The target is an ASCH domain-containing protein.

Target sequence: MNEQIKQYWHEFCQKHNLDYETPVEAWAFGATQKDADELASLVDKGIKTATTSAYELYSKDETVPKTGEWSIILDGNQQPVCVIRECCVEIIPYNLISKEHAYHEGEGDRSYEHWRRVHDDFFTREYKEVGKEFYPQAPMVCEVFEKVE

Starting minibinder sequence: MLKIGGGKIMIKEVRDIVVLIDEKTGYSTVIPEDEFKKIVEDIDTEKAYEALQNLNIEGYGASPEEVEEVKEKFYNVLKNHKEEILKYVS

The two are predicted to dock like this:
């Protein structure tokens, strides 16, 4: 983490009576600067409280999110936007993800149909990039989180 | 991936979990691998049957009747192919 992000975390910890050594990850949503800006804005507004990623595509070096973990959400310019905390993390087959989860991802009209169309395309591309074929039963890391500040 | 019961059920190990899939409907569930092994090892017990009945096999458009049928299919196929399944997940 760069010094600006470390200072942001330090100030958050001081305000909330957290140990400065409390583990935190800083990251941005999506694949592009535009996605990162839009999705971070949705989290900051309280619209986006959930996200989905492909369990199969985590490398051995990547940490799978766990309940109770802290994250700093960055925008498309790597600037801190807000702090979230993981409330619930479950691994669910893609075709069983609920319309409630899709709604809480906060995208578009918040319908399951919109979410499914976007994510069918997104995961098909992600799997293809690593030489795999996407399938509807693929295990997904489904995170529910809350914005703290 | 393991196909069993004449292709009625698929079992796929992914990292430390097992994805259990009904071929006909595509309905599926995720089980921790260690828990899945124990269920299959103890498949003839009431405890294992109840564990399978408590699986989360919900999905967009699934009816309670369809979910119940899939759970019963999972139980019967796992019971009838115990040794083959344990070799796959060992």
């Amino acid at each position: 983490m760069n010094e600006q992000i470390k200072q942001y975390w330090h100030e958050f910890c001081q305000k909330h009576n957290l140990d400065y050594e409390t583990p935190v990850e800083a990251w941005a949503f999506g694949a592009t600067q535009k996605d990162a800006d839009e999705l971070a804005s949705l989290v900051d507004k309280g619209i986006k409280t959930a996200t989905t990623s492909a369990y199969e595509l985590y490398s051995k070096d990547e940490t799978v999110p766990k309940t109770g973990e802290w994250s700093i959400i960055l925008d498309g310019n790597q600037q801190p936007v807000c702090v979230i905390r993981e409330c619930c993390v479950e691994i669910i087959p893609y075709n069983l993800i609920s319309k409630e989860h899709a709604y809480h991802e906060g995208e578009g009209d918040r319908s399951y149909e919109h979410w499914r169309r976007v994510h069918d395309d997104f995961f098909t591309r992600e799997y293809k990039e690593v030489g795999k074929e996407f399938y509807p039963q693929a295990p997904m890391v489904c995170e529910v989180f809350e914005k703290v500040e | 991936m393991l196909k069993i019961g004449g292709g009625k059920i698929m079992i796929k190990e992914v990292r430390d979990i097992v994805v259990l899939i009904d071929e006909k409907t595509g309905y599926s569930t995720v089980i921790p691998e260690d828990e899945f092994k124990k269920i299959v090892e103890d498949i003839d017990t009431e405890k294992a049957y109840e564990a399978l009945q408590n699986l989360n096999i919900e999905g967009y458009g699934a009816s309670p009747e369809e979910v119940e049928e899939v759970k019963e299919k999972f139980y019967n196929v796992l019971k009838n192919h115990k040794e083959e399944i344990l070799k796959y997940v060992s």

All structures and outcomes here were predicted by computer, and none was confirmed by experiment.

The first variant carried I17T, at a binder strand position where isoleucine lay against the target's Tyr55 and Pro139. Compared with the starting design, which served as the reference, it was computed to be strongly unfavorable. The binder could no longer be placed reliably. Threonine is smaller and more polar, so it probably made a poor cover for those two rings.

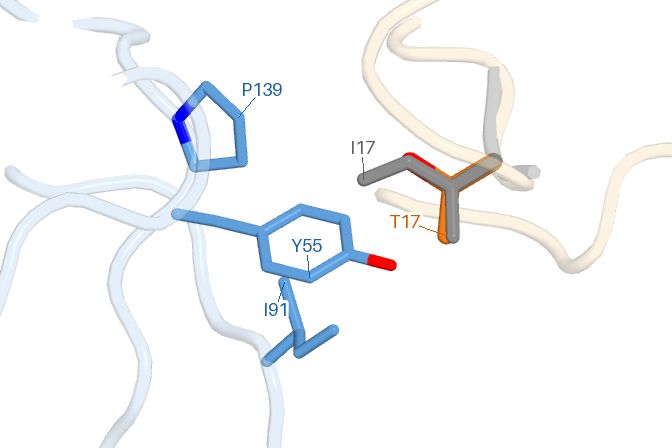
I17T overlaid on the reference pose near target Tyr55, Ile91 and Pro139, with the old side chain gray, the new one orange and target residues blue. Here and below, any dashes link polar atoms that lie close in one sampled model; some don't hold up in repeat predictions, and the text doesn't count them.

V14M replaced a valine on the preceding binder strand that touched target Glu56 and Pro139. The mutation was expected to hurt badly, and no dependable binding mode emerged. Methionine is also hydrophobic, but its longer chain may not have fitted the space that compact valine occupied.

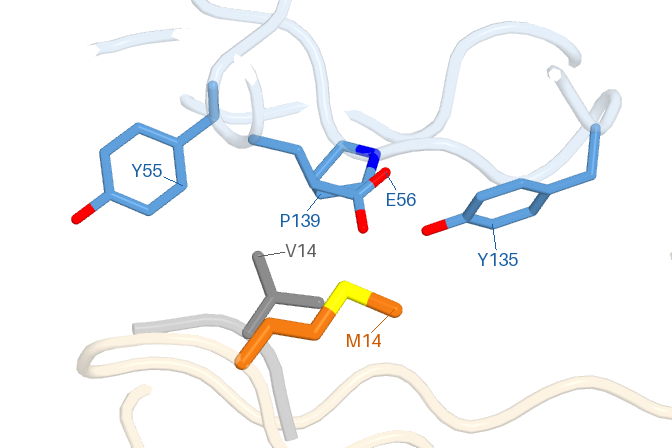
V14M overlaid on the reference pose beside target Tyr55, Glu56 and Pro139.

R15V altered a binder loop arginine that rested on target Tyr55 and hydrogen-bonded both to it and to the backbone of target Tyr58. This was computed to be highly unfavorable, leaving the binder's position uncertain. Valine has neither arginine's reach nor its side-chain hydrogen-bond donors, which likely explained the loss.

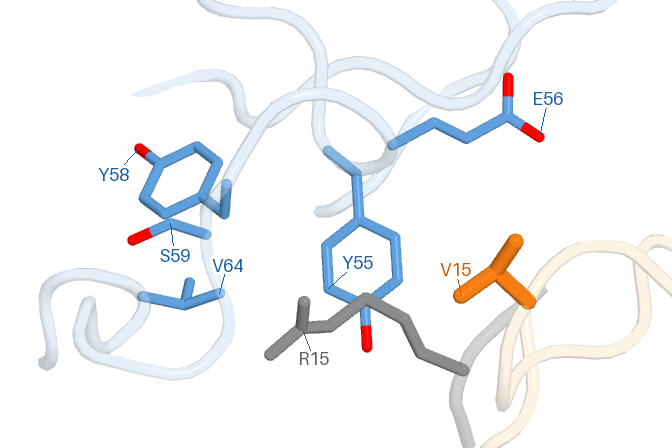
R15V near target Tyr55, Tyr58 and Ser59.

V30I added one carbon to a binder strand residue that met target Ile91 and Pro93. The mutation was computed to be favorable, and this variant became the reference. Ile30 kept only the Pro93 contact, while binder Ile21 gained one with target Tyr135 and binder Arg15 lost its hydrogen bond to target Tyr55. The binder may have settled a little differently, though these contacts did not clearly explain the gain.

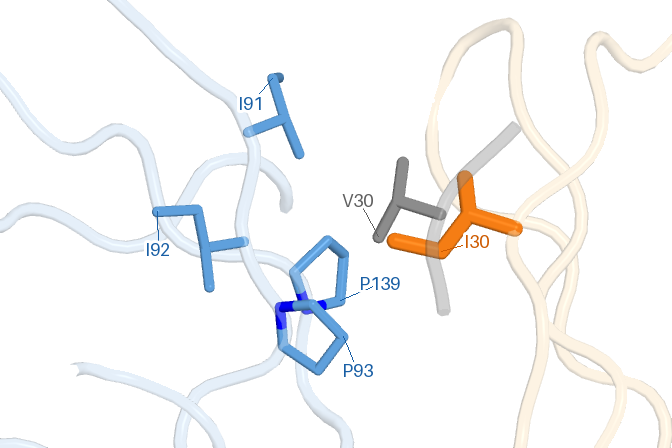
V30I beside target Ile91 and Pro93.

In another binder loop, E58M replaced a glutamate lying against target Leu96. It was expected to help and was carried into the reference. Met58 touched target Pro93 as well as Leu96, and an uncharged side chain plausibly suited this nonpolar patch better than a carboxylate, which is costly to shield from water.

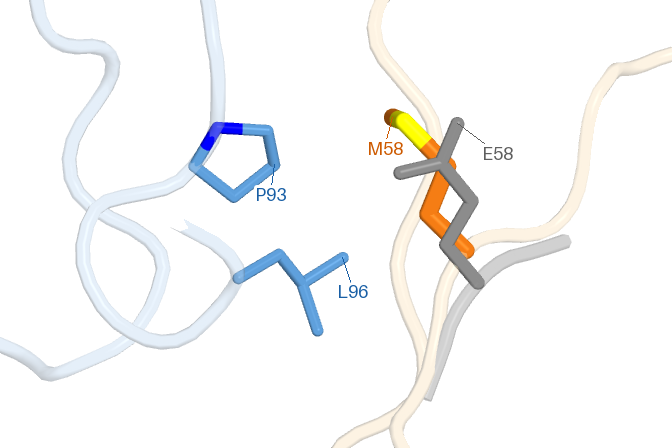
E58M next to target Pro93 and Leu96.

R15E reversed the charge of binder Arg15, which at this stage leaned on target Tyr55 and hydrogen-bonded to the backbone of target Tyr58, Ser59 and Glu62. The change was computed to be very unfavorable, and no trustworthy complex resulted. Glutamate cannot donate hydrogen bonds to backbone carbonyls, and nearby acidic target residues may also have repelled it.

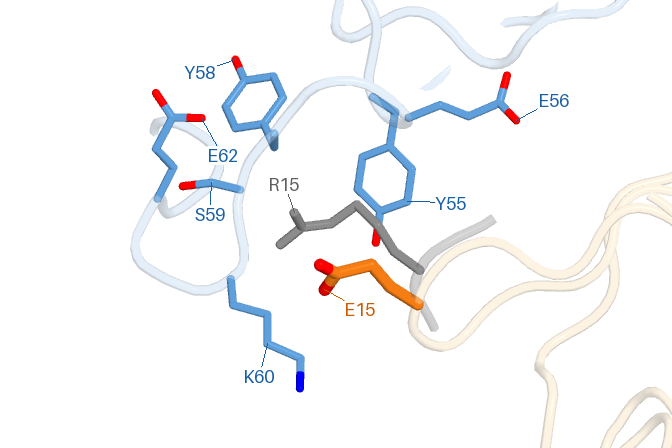
R15E among target Tyr55, Tyr58, Ser59 and Glu62.

G59V put a side chain on a binder loop glycine that only grazed target Leu96. This variant was expected to hurt considerably, and the reference stood. Val59 still just brushed Leu96, while binder Arg15 regained its hydrogen bond to target Tyr55 and binder Tyr60 formed one to the Leu96 backbone. Those additions did not account for the decline. Perhaps the loop needed a backbone shape that glycine adopts more easily than valine.

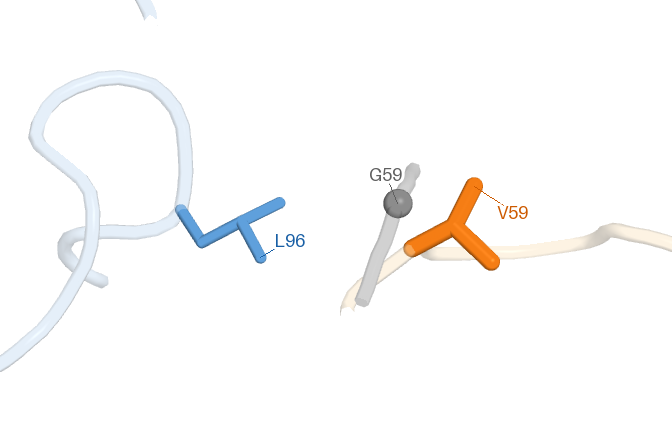
G59V near target Leu96.

K12M and V14L came together on one binder strand. Lys12 had formed a salt bridge with target Glu56 and touched target Tyr135, while Val14 sat against target Glu56 and Pro139. The pair was computed to be strongly unfavorable, with no reliable placement of the binder. Leucine might have crowded position 14, as methionine seemed to, but the two mutations could not be judged separately.

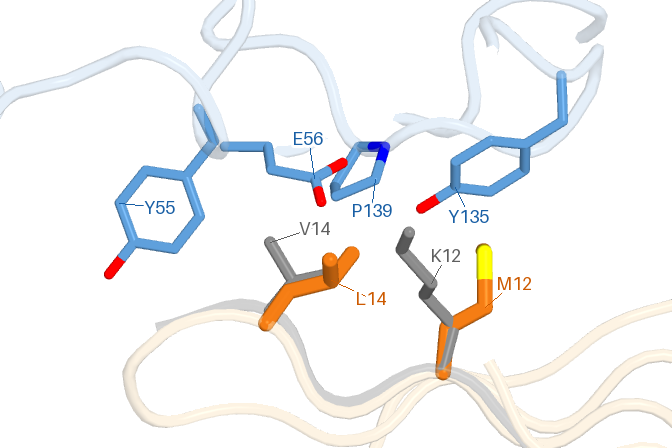
K12M and V14L overlaid on the reference pose near target Glu56, Tyr135 and Pro139.

Another variant combined K12D and V14I, again replacing the binder lysine that paired with target Glu56 and the valine against Glu56 and Pro139. It was expected to hurt severely, and the docking arrangement became uncertain. Aspartate could have repelled Glu56, isoleucine could have been too bulky, or both.

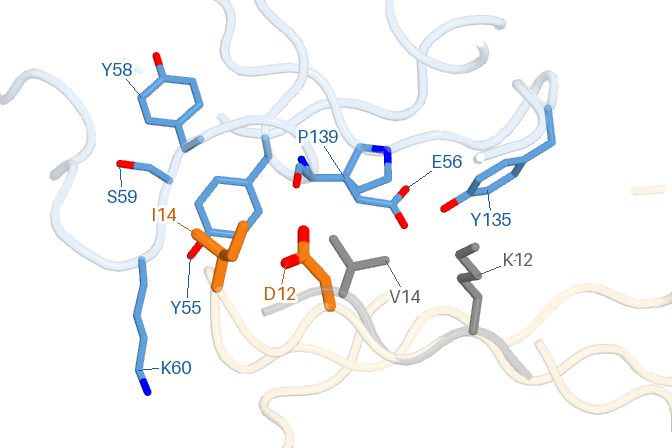
K12D and V14I overlaid on the reference pose near target Glu56, Tyr135 and Pro139.

G5K and K12A paired a change at a binder loop glycine, which had no consistent target contact, with removal of the lysine that met target Glu56 and Tyr135. Together they were computed to be favorable, and both entered the reference. Lys5 found no lasting partner, Ala12 only skimmed Tyr135, and binder Met1 now lay against that ring. Shortening residue 12 may have made room for Met1, although neither mutation could be credited alone. The salt bridge was evidently dispensable in this combination.

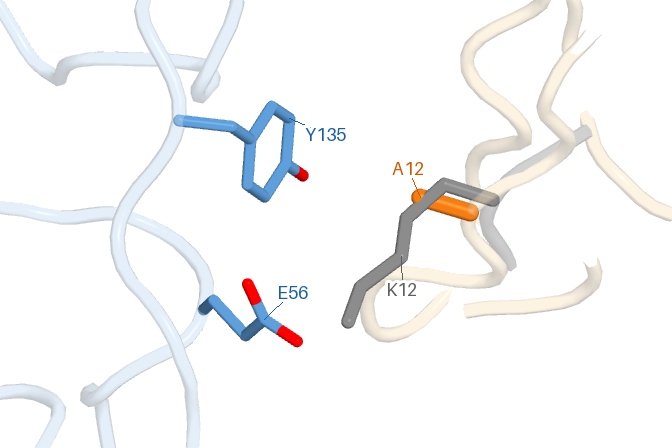
K12A beside target Glu56 and Tyr135.

A12M then lengthened the binder alanine that had only lightly touched target Tyr135. A large unfavorable effect was computed, so alanine stayed. Met12 made fuller contact with Tyr135, but binder Met1 lost its own. The two methionines may have competed for the same ring, with Met12 the poorer partner.

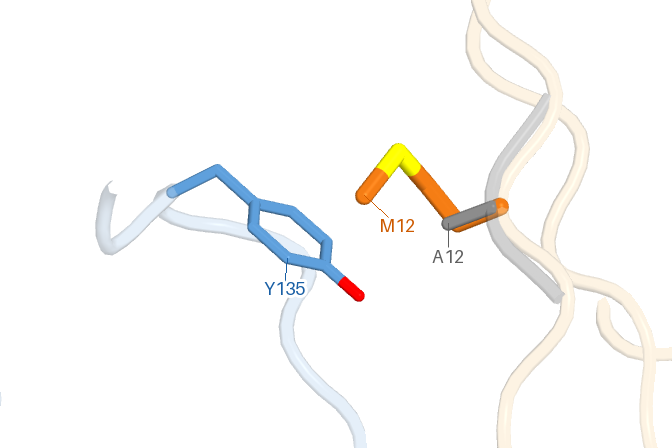
A12M next to target Tyr135.

M58Q placed a polar amide where binder Met58 rested on target Pro93 and Leu96. It was computed to be roughly neutral, and the reference kept methionine. Gln58 preserved both contacts. Since glutamine resembles the original glutamate in shape, the earlier gain probably owed more to removing the negative charge than to methionine's hydrophobicity.

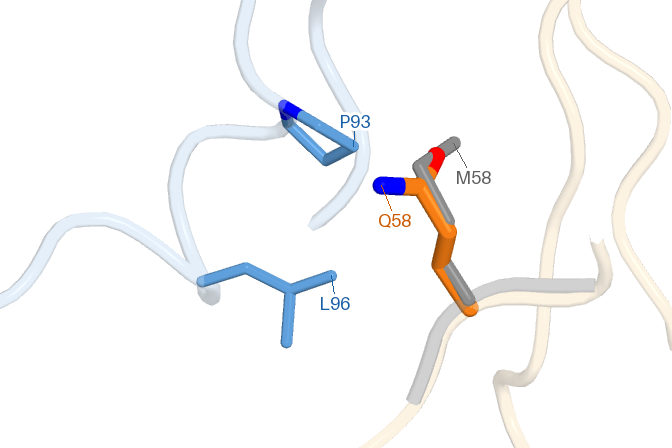
M58Q beside target Pro93 and Leu96.

R15I and G26Y changed two separate parts of the binder. Arg15 lay against target Tyr55 and Tyr58 and hydrogen-bonded to the backbone of target Tyr58 and Ser59, while Gly26, in a strand, hydrogen-bonded through its backbone to target Gln137. The combination was expected to hurt greatly and gave no credible binding mode. Losing arginine could have sufficed, given the earlier variants, so the effect of Tyr26 remained unknown.

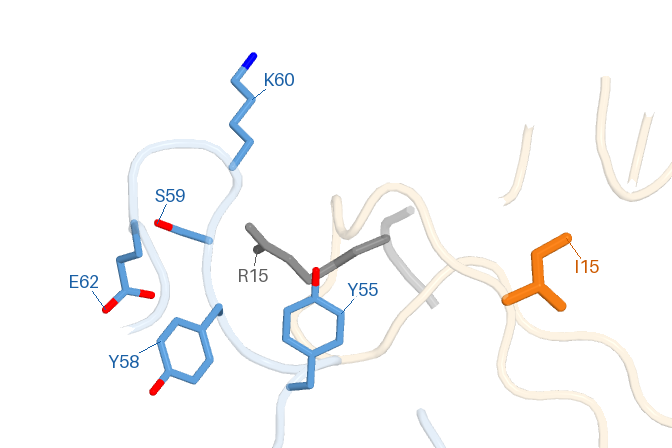
R15I overlaid on the reference pose near target Tyr55, Tyr58 and Ser59.

R15T and Y60P replaced the same binder arginine, with its contacts to target Tyr55, Tyr58 and Ser59, and a binder loop tyrosine resting on target Leu96. This variant was computed to be very unfavorable, and its position on the target was unresolved. Threonine was probably too short to reproduce arginine's hydrogen bonds. Proline might also have distorted its loop, but its share could not be isolated.

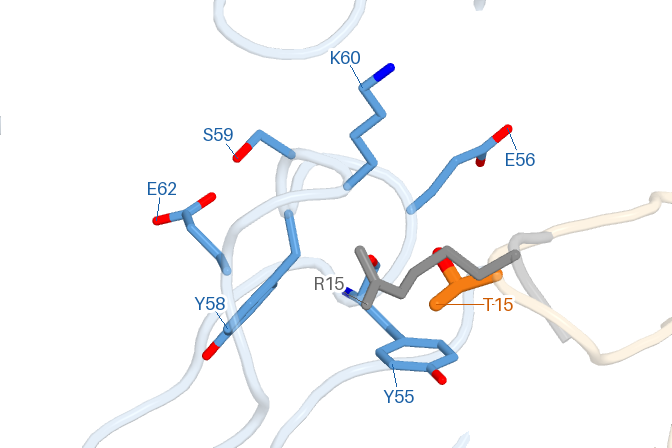
R15T overlaid on the reference pose near target Tyr55, Tyr58 and Ser59.

E13N removed the charge from a binder strand glutamate that made only glancing contact with target Glu56. It was expected neither to help nor to hurt appreciably and was not kept. Asn13 had no persistent target contact, suggesting that this side chain contributed little to the interface.

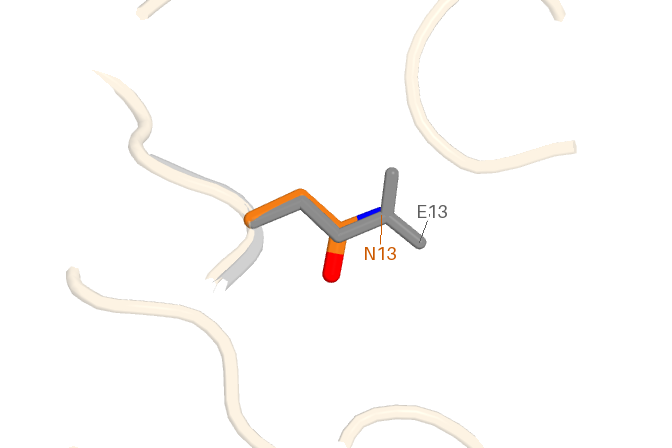
E13N, with no target residue close enough to be drawn.

D16I replaced a binder loop aspartate that hydrogen-bonded to target Tyr55. The computed effect was strongly unfavorable, and the binder could not be positioned with confidence. Isoleucine's side chain cannot accept that hydrogen bond, and its branched shape may also have suited the short turn poorly.

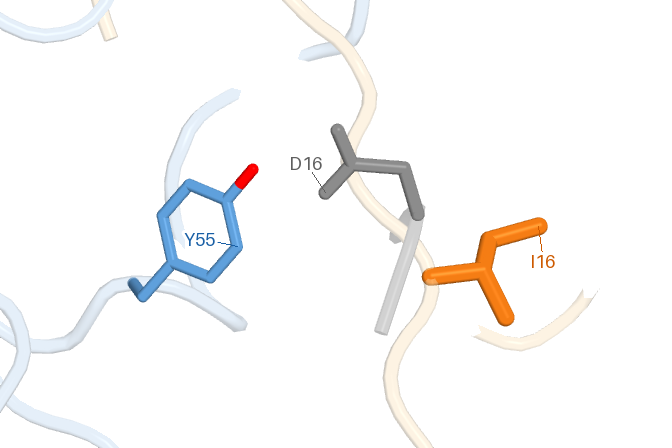
D16I overlaid on the reference pose beside target Tyr55.

The best design overall carried G5K, K12A, V30I and E58M. It was computed to be far more favorable than the starting design, with a confidently predicted interface.

Final sequence: MLKIKGGKIMIAEVRDIVVLIDEKTGYSTIIPEDEFKKIVEDIDTEKAYEALQNLNIMGYGASPEEVEEVKEKFYNVLKNHKEEILKYVS

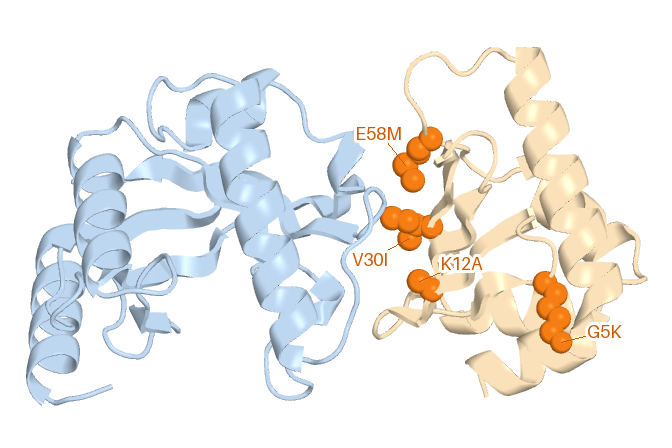
The whole final complex, with the target pale blue, the binder pale orange and side chains that differ from the start shown as orange spheres.

The predictions favored preserving binder residues 14 to 17 around target Tyr55 and Pro139. That meant a compact valine at 14, an arginine at 15 reaching the backbone of target Tyr58 and Ser59, a hydrogen-bonding aspartate at 16 and a nonpolar isoleucine at 17. Every variant that altered this stretch lost its reliable placement. Beside it, binder Val19 touched target Pro139, and binder Ile21, Gly26 and Ser28 met target Gln137, though none of these was tested alone.

Gains came around that core. Near target Pro93 and Leu96, the predictions favored isoleucine at binder position 30 and an uncharged side chain at 58, either methionine or glutamine, with Gly59 retained and Tyr60 resting on Leu96. Near target Tyr135, they favored alanine at binder position 12, introduced together with Lys5, with binder Met1 and Ile21 against the ring. They argued against larger side chains at 14, any of the tested replacements for Arg15, a nonpolar residue at 16, threonine at 17, methionine at 12, a negative charge at 58 and valine at 59.